# Substitutions in a nanobody against Nup85

The target is Nup85 from Ditrysia, a structural protein of the nuclear pore complex. The sequence used may be just one domain of it.

Target sequence: MFVQTPALAVKISSQTVCAIKSAYHLSGNRIGSALAWAVRGGSARAARRAAQRALLQYTREGTLPAADALLTIGPHMLLADQLVFLAKYCEFHRLYKNRDFKAAGKLLISLLTSKITPDYFWETLLLDTLPLLESDTVIFSAEETCDTMALLAHKGRSLSEEKTELLRLALVRNLARASLAPSEE

Starting nanobody: QVQLQESGGGLVQPGGSLRLSCAASGRISSTARMSWFRQAPGKEREFVAVASWSGGRPFYADSVQGRFTVSRDDAKNTVYLQMNSLKPEDTAVYYCAIGLLPASRDNVDYWGQGTQVTVSA

Predicted complex (target, then binder):
């Protein structure tokens, strides 16, 4: 009786080893390490999974893992759309922390109007406009404010009525301020 | 501009209680989160508790869950930390903080100057 011999042993590439190490670290919730291995191995799938885990963690726990490490990865962020989104979102946090609110606002609008925003992140992204809309300085132009109002209507369906009303009031207030402010910059 | 002033720290024996207060001056957004952090000597500042914006549930670090209670009085722009069953490892400078990014637990826009809590026999 002959038992079929398994296929020839697959040579394990460095790409495959990096993807396995990325998955190992992800299972241990070490997202920064998982991203680093995914990038090292050039695996778009591993990069997407680690980036998604990071973004979901932020929506649930309010902590954005591996933010500093991502700022140093450089052009490798282009491996996957969700890694690009994560990297830009970490840059938004960096700009905000440094109180560069004009640049943070421009980046946030870019993310809001991008085609790479994950479906599960719209509520978070829309709510991030609140501190900028409520700033003493007018950060969003009238056009940007109107664009955000349209996105709230279209993409903000998962928001509670309370959160939606807070956003609408902030947007209306800012629209008035931006419409009355001369273009002095 | 917002300024934060903590009070209520001090020396207490293990098993004891303290209540920290932090009053904020200036106008605070209705979506602001008021939180407590602590820093033990030689260690990094760590999250303790957050009183979410109005209507939100509070959240606690695992190390203080069940022993500490955070609350806020929006009319007075004040956040409180009731610390019960205190342990020597709770010894730290406790900082009040305000964060304006609604989802973020780690973002801090304004820091208090801190108040020392010492738990020793």

The site is mostly helical, with aromatic residues (Y58, F92, Y96), leucines (L127, L130, L166), charged residues such as E61 and E134, and a loop containing G62 and T63. Numbering is sequential along each chain and follows no antibody scheme.

The binder starts out using all three binding loops. S29 in CDR1 hydrogen-bonds to target E134, W53 in CDR2 rests on target K163 and L166, and CDR3 lies across the target's aromatic residues. All structures and binding changes here are computed predictions, unconfirmed by measurement.

1. W to S at position 53. Next to the starting design, this variant is predicted to bind far worse. The tryptophan lies against target K163 and L166, whereas the serine variant cannot be placed reliably on the target. A small polar group probably cannot replace the ring's broad nonpolar surface.

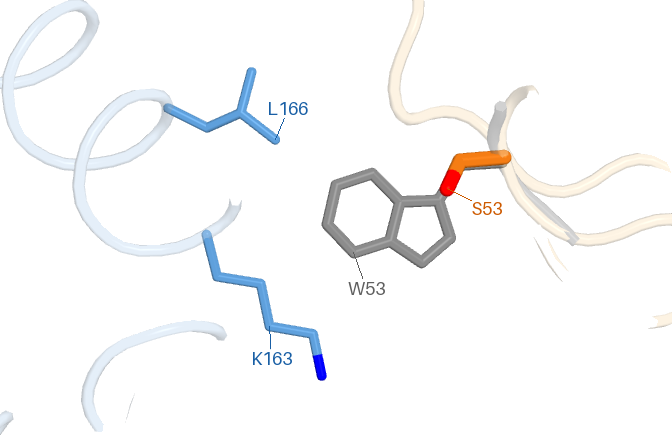
W to S at position 53, overlaid on the earlier pose, with the old side chain gray, the new one orange, and target K163 and L166 blue. Dashes in these pictures mark polar contacts in a single prediction; only those that persist from model to model count as bonds in the text.

2. L to I at position 100. This form of the binder is expected to grip the target less tightly. In CDR3, leucine only grazes target Y96 and P131. Isoleucine sits against both, and binder W53 gains target L127. The added contacts do not explain the loss, and leucine stays.

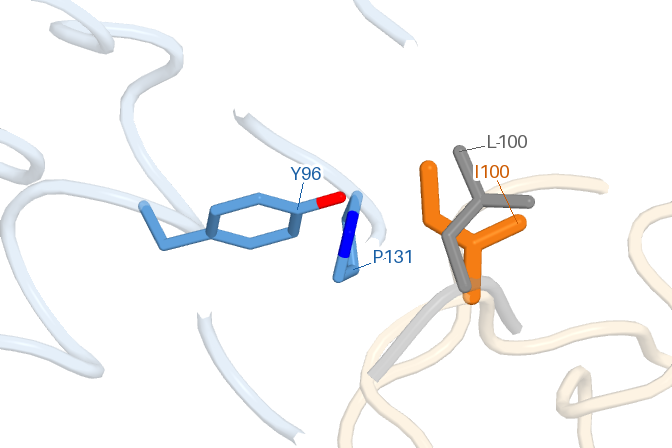
L to I at position 100, with target Y96 and P131.

3. S to D at position 30. Modelled binding is much looser. This CDR1 serine just brushes target L166, and with aspartate no dependable binding position emerges. A negative charge may be unwelcome beside a leucine, in a site that also holds acidic E134.

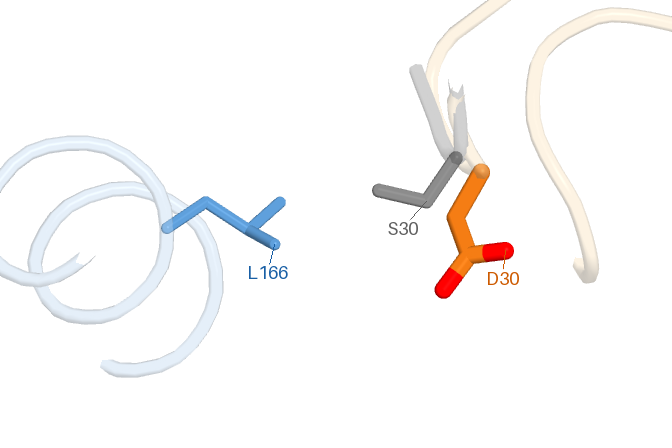
S to D at position 30, overlaid on the earlier pose, with target L166.

4. L to S at position 100. Next to the best design so far, this variant is predicted to bind better. Leucine's glancing contact with target Y96 and P131 gives way to a hydrogen bond with Y96. A short polar side chain seems more useful here than a loosely fitting hydrophobic one. S100 is carried forward.

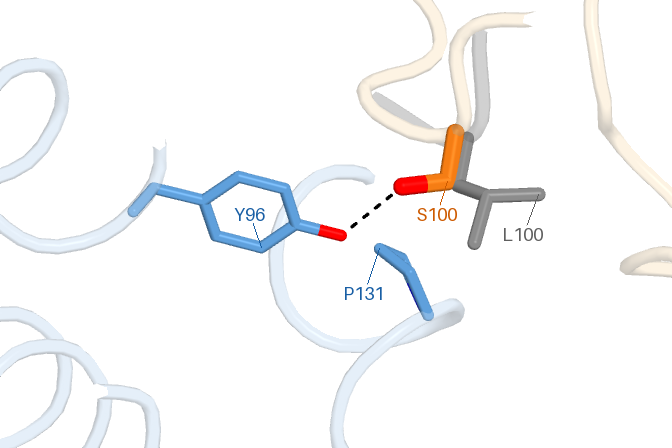
L to S at position 100, with target Y96 and P131.

5. P to K at position 102. This form is expected to grip far less tightly. Proline rests on target L127, while the lysine variant has no trustworthy placement. Proline restricts the backbone, so a flexible, charged replacement may cost both loop shape and a nonpolar contact.

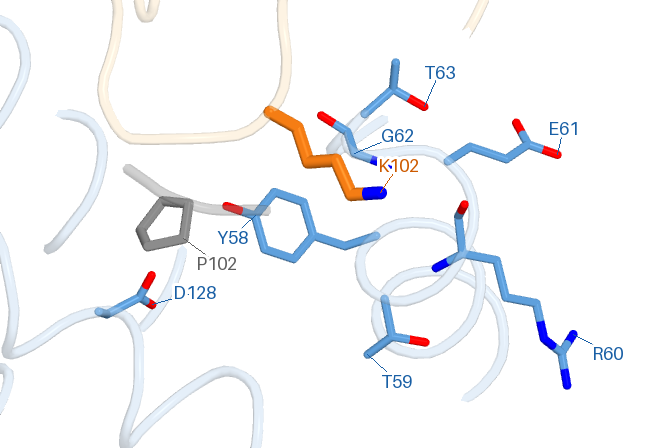
P to K at position 102, overlaid on the earlier pose, with target Y58 through T63 and D128.

6. D to N at position 109. Computed binding is much looser. In the best design so far, the backbone of binder D109 hydrogen-bonds to target R99. Asparagine instead bonds to the backbone of target R60 and lies against R60 and E61, with the binder repositioned. The two side chains are similar in size, so the charge may help maintain the earlier arrangement.

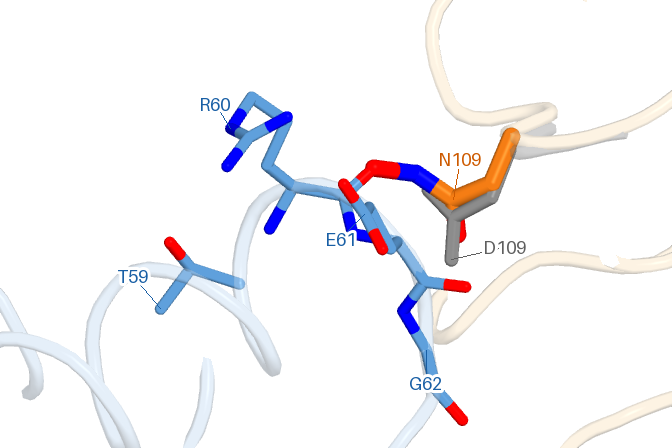
D to N at position 109, with the old binder overlaid on the new pose beside target T59 through G62.

7. S to Y at position 104. This variant is predicted to bind worse than the best design so far. Both residues touch target Y58 and hydrogen-bond to it through their backbone, and tyrosine also reaches target H93. The ring may carry a crowding cost that these contacts do not reveal.

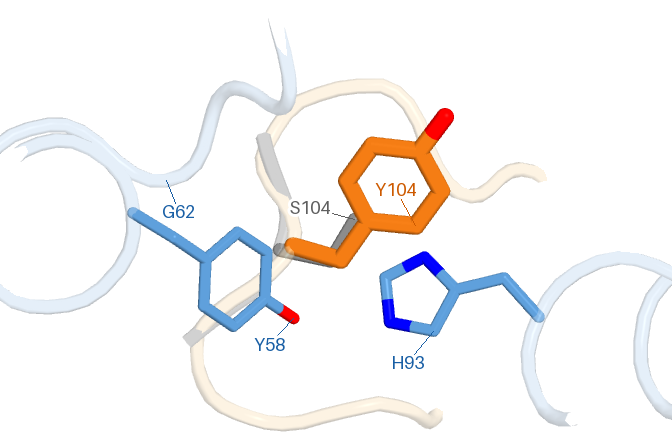
S to Y at position 104, with target Y58, G62 and H93.

8. S to N at position 54. This form is expected to grip more tightly. In CDR2, serine skims target E162, while asparagine lightly touches E162, K163 and L166. Binder P102 also gains contact with target D128. With such faint local contacts, the benefit may come from a subtle change in overall fit. N54 is carried forward alongside S100.

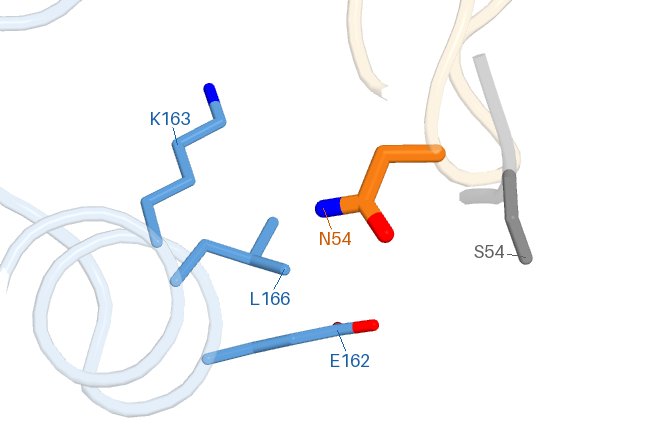
S to N at position 54, with target E162, K163 and L166.

9. L to I at position 101. Modelled binding is far looser. Leucine nestles against target F92, H93 and Y96, and isoleucine loses F92. The two are isomers, so shape is the likely cause: branching nearer the backbone seems to suit this aromatic patch poorly.

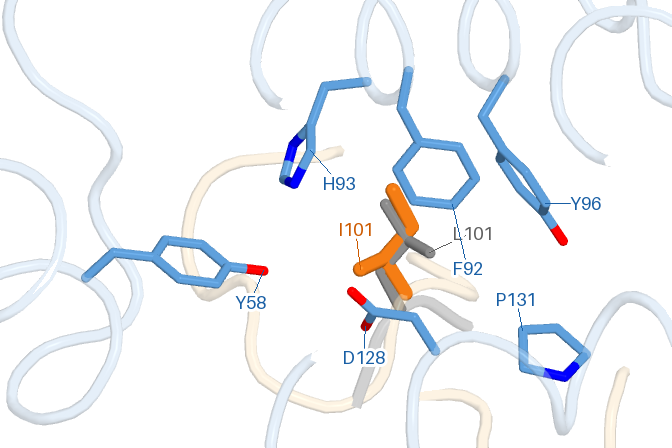
L to I at position 101, with target residues including F92, H93 and Y96.

10. S to F at position 104. Next to the best design so far, this variant is predicted to bind far worse. Like tyrosine, phenylalanine keeps the contacts with target Y58 and adds H93. However, binder L101 loses H93, and binder R105 loses its hydrogen bond to the target E61 backbone. Both aromatic substitutions suggest that bulk is costly here.

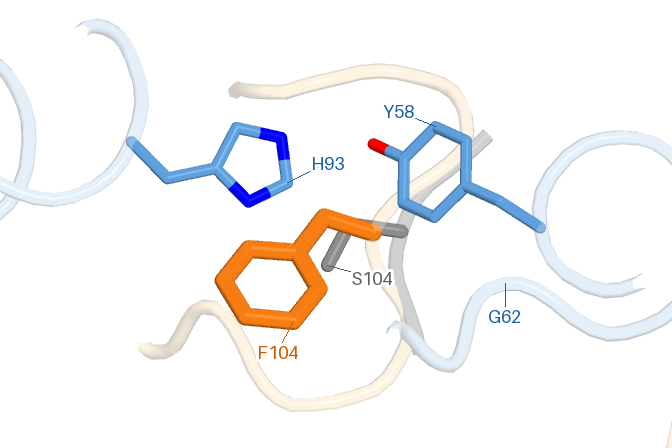
S to F at position 104, with target Y58, G62 and H93.

11. S to Y at position 100. This form is expected to grip much less tightly. Tyrosine lies against target Y96 and P131 but lacks serine's hydrogen bond to Y96. Binder S30 also loses its backbone bond to target E134, and binder P102 leaves target D128. A hydroxyl at the end of a long ring apparently cannot stand in for serine's.

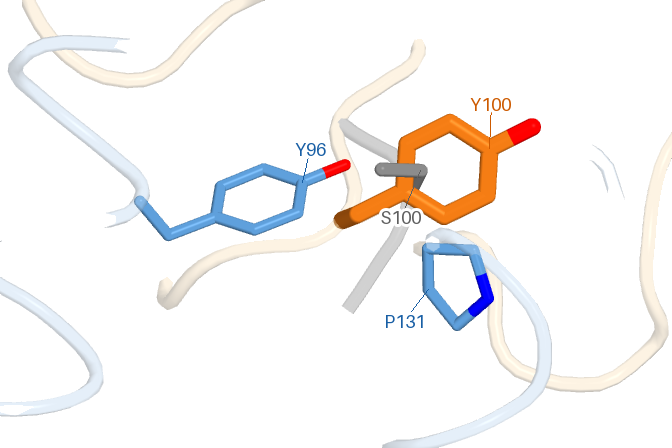
S to Y at position 100, with target Y96 and P131.

12. R to H at position 105. Computed binding is looser. Histidine keeps arginine's packing and hydrogen bonds with target E61 and G62, and binder F59 gains contact with E61. The contacts leave the loss unexplained, although arginine's positive charge may better complement the acidic E61.

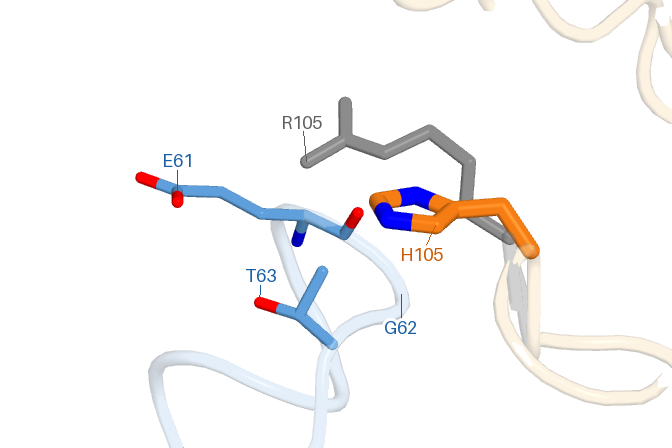
R to H at position 105, with target E61, G62 and T63.

13. A to N at position 103. This variant is predicted to bind about as well as the best design so far. Asparagine keeps alanine's contact with target Y58 and adds a hydrogen bond to that residue's backbone. Binder P102 gains target P131, and binder R27 is no longer near the like-charged target R173. The cost of stripping water from the amide may offset these gains. Alanine stays.

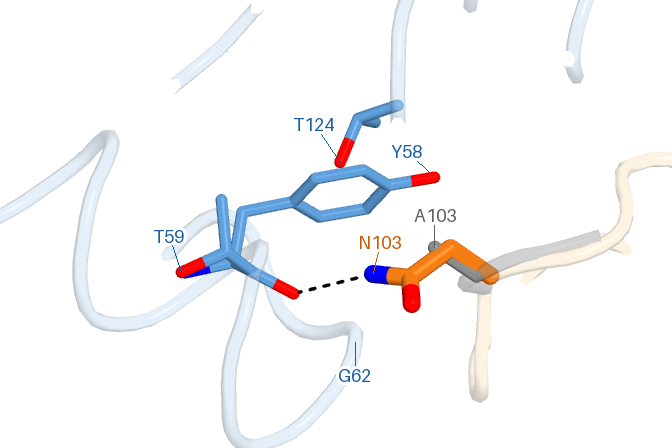
A to N at position 103, with target Y58, T59, G62 and T124.

14. S to V at position 100. This form is expected to grip far less tightly. Valine touches target Y96 and P131 but has no hydroxyl to bond with Y96. The binder shifts: its R33 engages target Y58 and G62, while its W53 loses target L127, K163 and L166. Serine's hydrogen bond may help seat the wider interface.

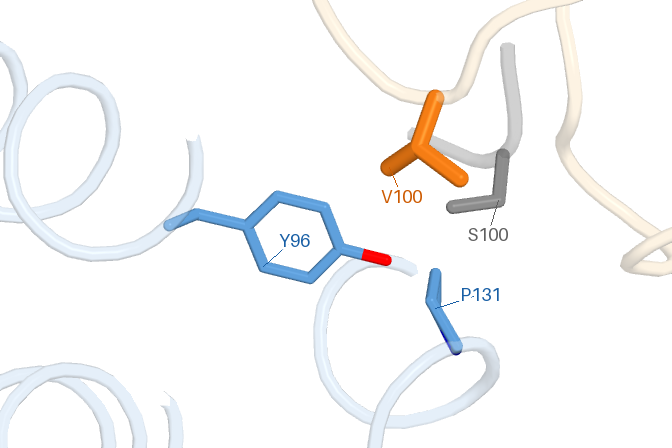
S to V at position 100, with target Y96 and P131.

15. S to N at position 30. Modelled binding is looser. In the best design so far, serine bonds to target E134 through both backbone and side chain, whereas asparagine merely brushes E134 and L166. Binder P102 loses target D128, and binder R105 trades its bond to the target E61 backbone for contact with T63. As with aspartate, the longer side chain may fit poorly.

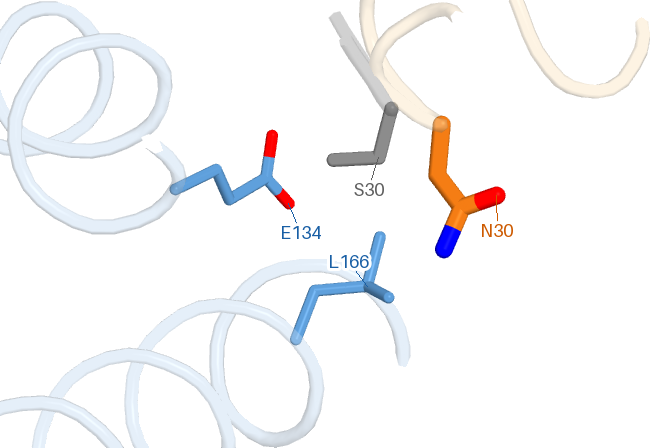
S to N at position 30, with target E134 and L166.

16. L to F at position 101. Next to the best design so far, this variant is predicted to bind far worse. Phenylalanine meets the same target residues as leucine, F92, H93 and Y96, but binder P102 loses target D128. The larger ring may distort the loop, though the contacts hardly account for so large a drop.

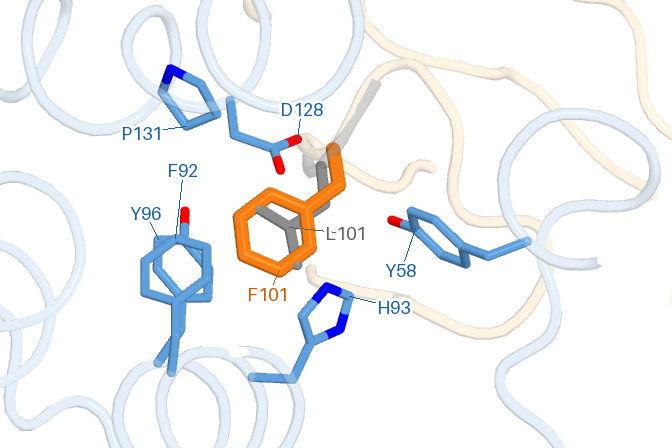
L to F at position 101, with target residues including F92, H93, Y96 and D128.

17. P to A at position 102. This form is expected to grip less tightly. Proline rests on target L127 and D128, while alanine makes no lasting contact. Binder L101 picks up D128, and binder W53 exchanges target L127 for E162. Together with the lysine result, this suggests that proline supplies both packing and rigidity.

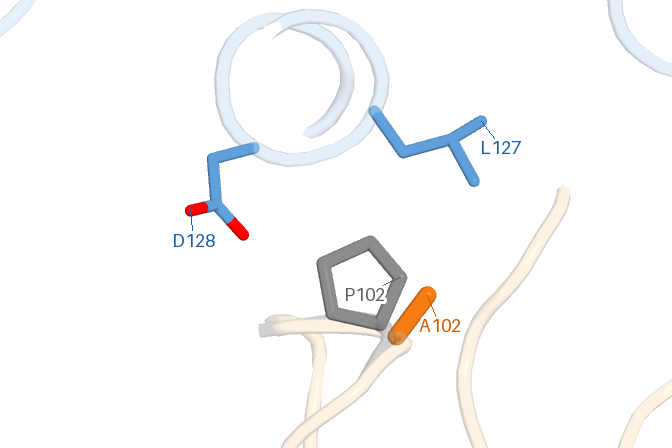
P to A at position 102, with target L127 and D128.

The best design overall combines L to S at position 100 with S to N at position 54. It is predicted to bind far better than the starting nanobody, and its interface is modelled with confidence.

Final sequence: QVQLQESGGGLVQPGGSLRLSCAASGRISSTARMSWFRQAPGKEREFVAVASWNGGRPFYADSVQGRFTVSRDDAKNTVYLQMNSLKPEDTAVYYCAIGSLPASRDNVDYWGQGTQVTVSA

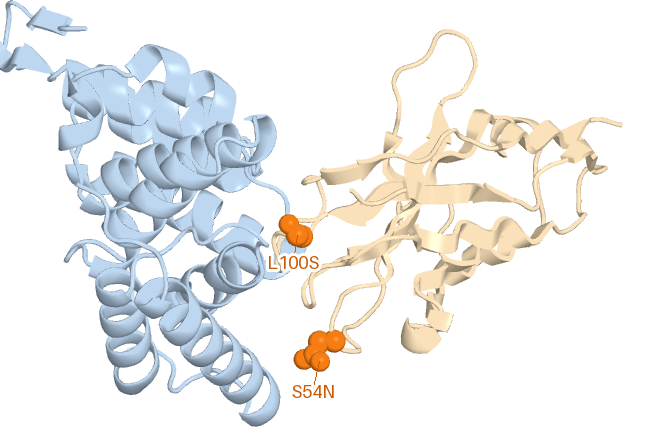
The final complex, with the target pale blue, the binder pale orange, and the substituted side chains N54 and S100 as orange spheres.

The predictions favor a closely fitted CDR3. The binder's small, polar S100 bonds to target Y96, its L101 matches the patch of target F92, H93 and Y96, and its rigid P102 rests on target L127 and D128. They also favor a small S104 against target Y58, a positive R105 beside target E61 and G62, and an acidic D109 near target R99. Binder position 103 accepts alanine or asparagine.

In CDR2, the predictions favor a large aromatic W53 over target L127, L130, K163 and L166, with asparagine beside it at 54. In CDR1, they favor serine at 30, bonded to target E134. Binder R27, S29, T31 and Y110 also contact the target, but no substitution tests them.

The changes to avoid, on these predictions, are hydrophobic or bulky residues at binder position 100, aromatic rings at 104, longer polar side chains at 30, and the loss of W53 or P102. Even conservative substitutions at 101 and 109 are predicted to be very costly, and extra contacts alone are a poor guide to a better design.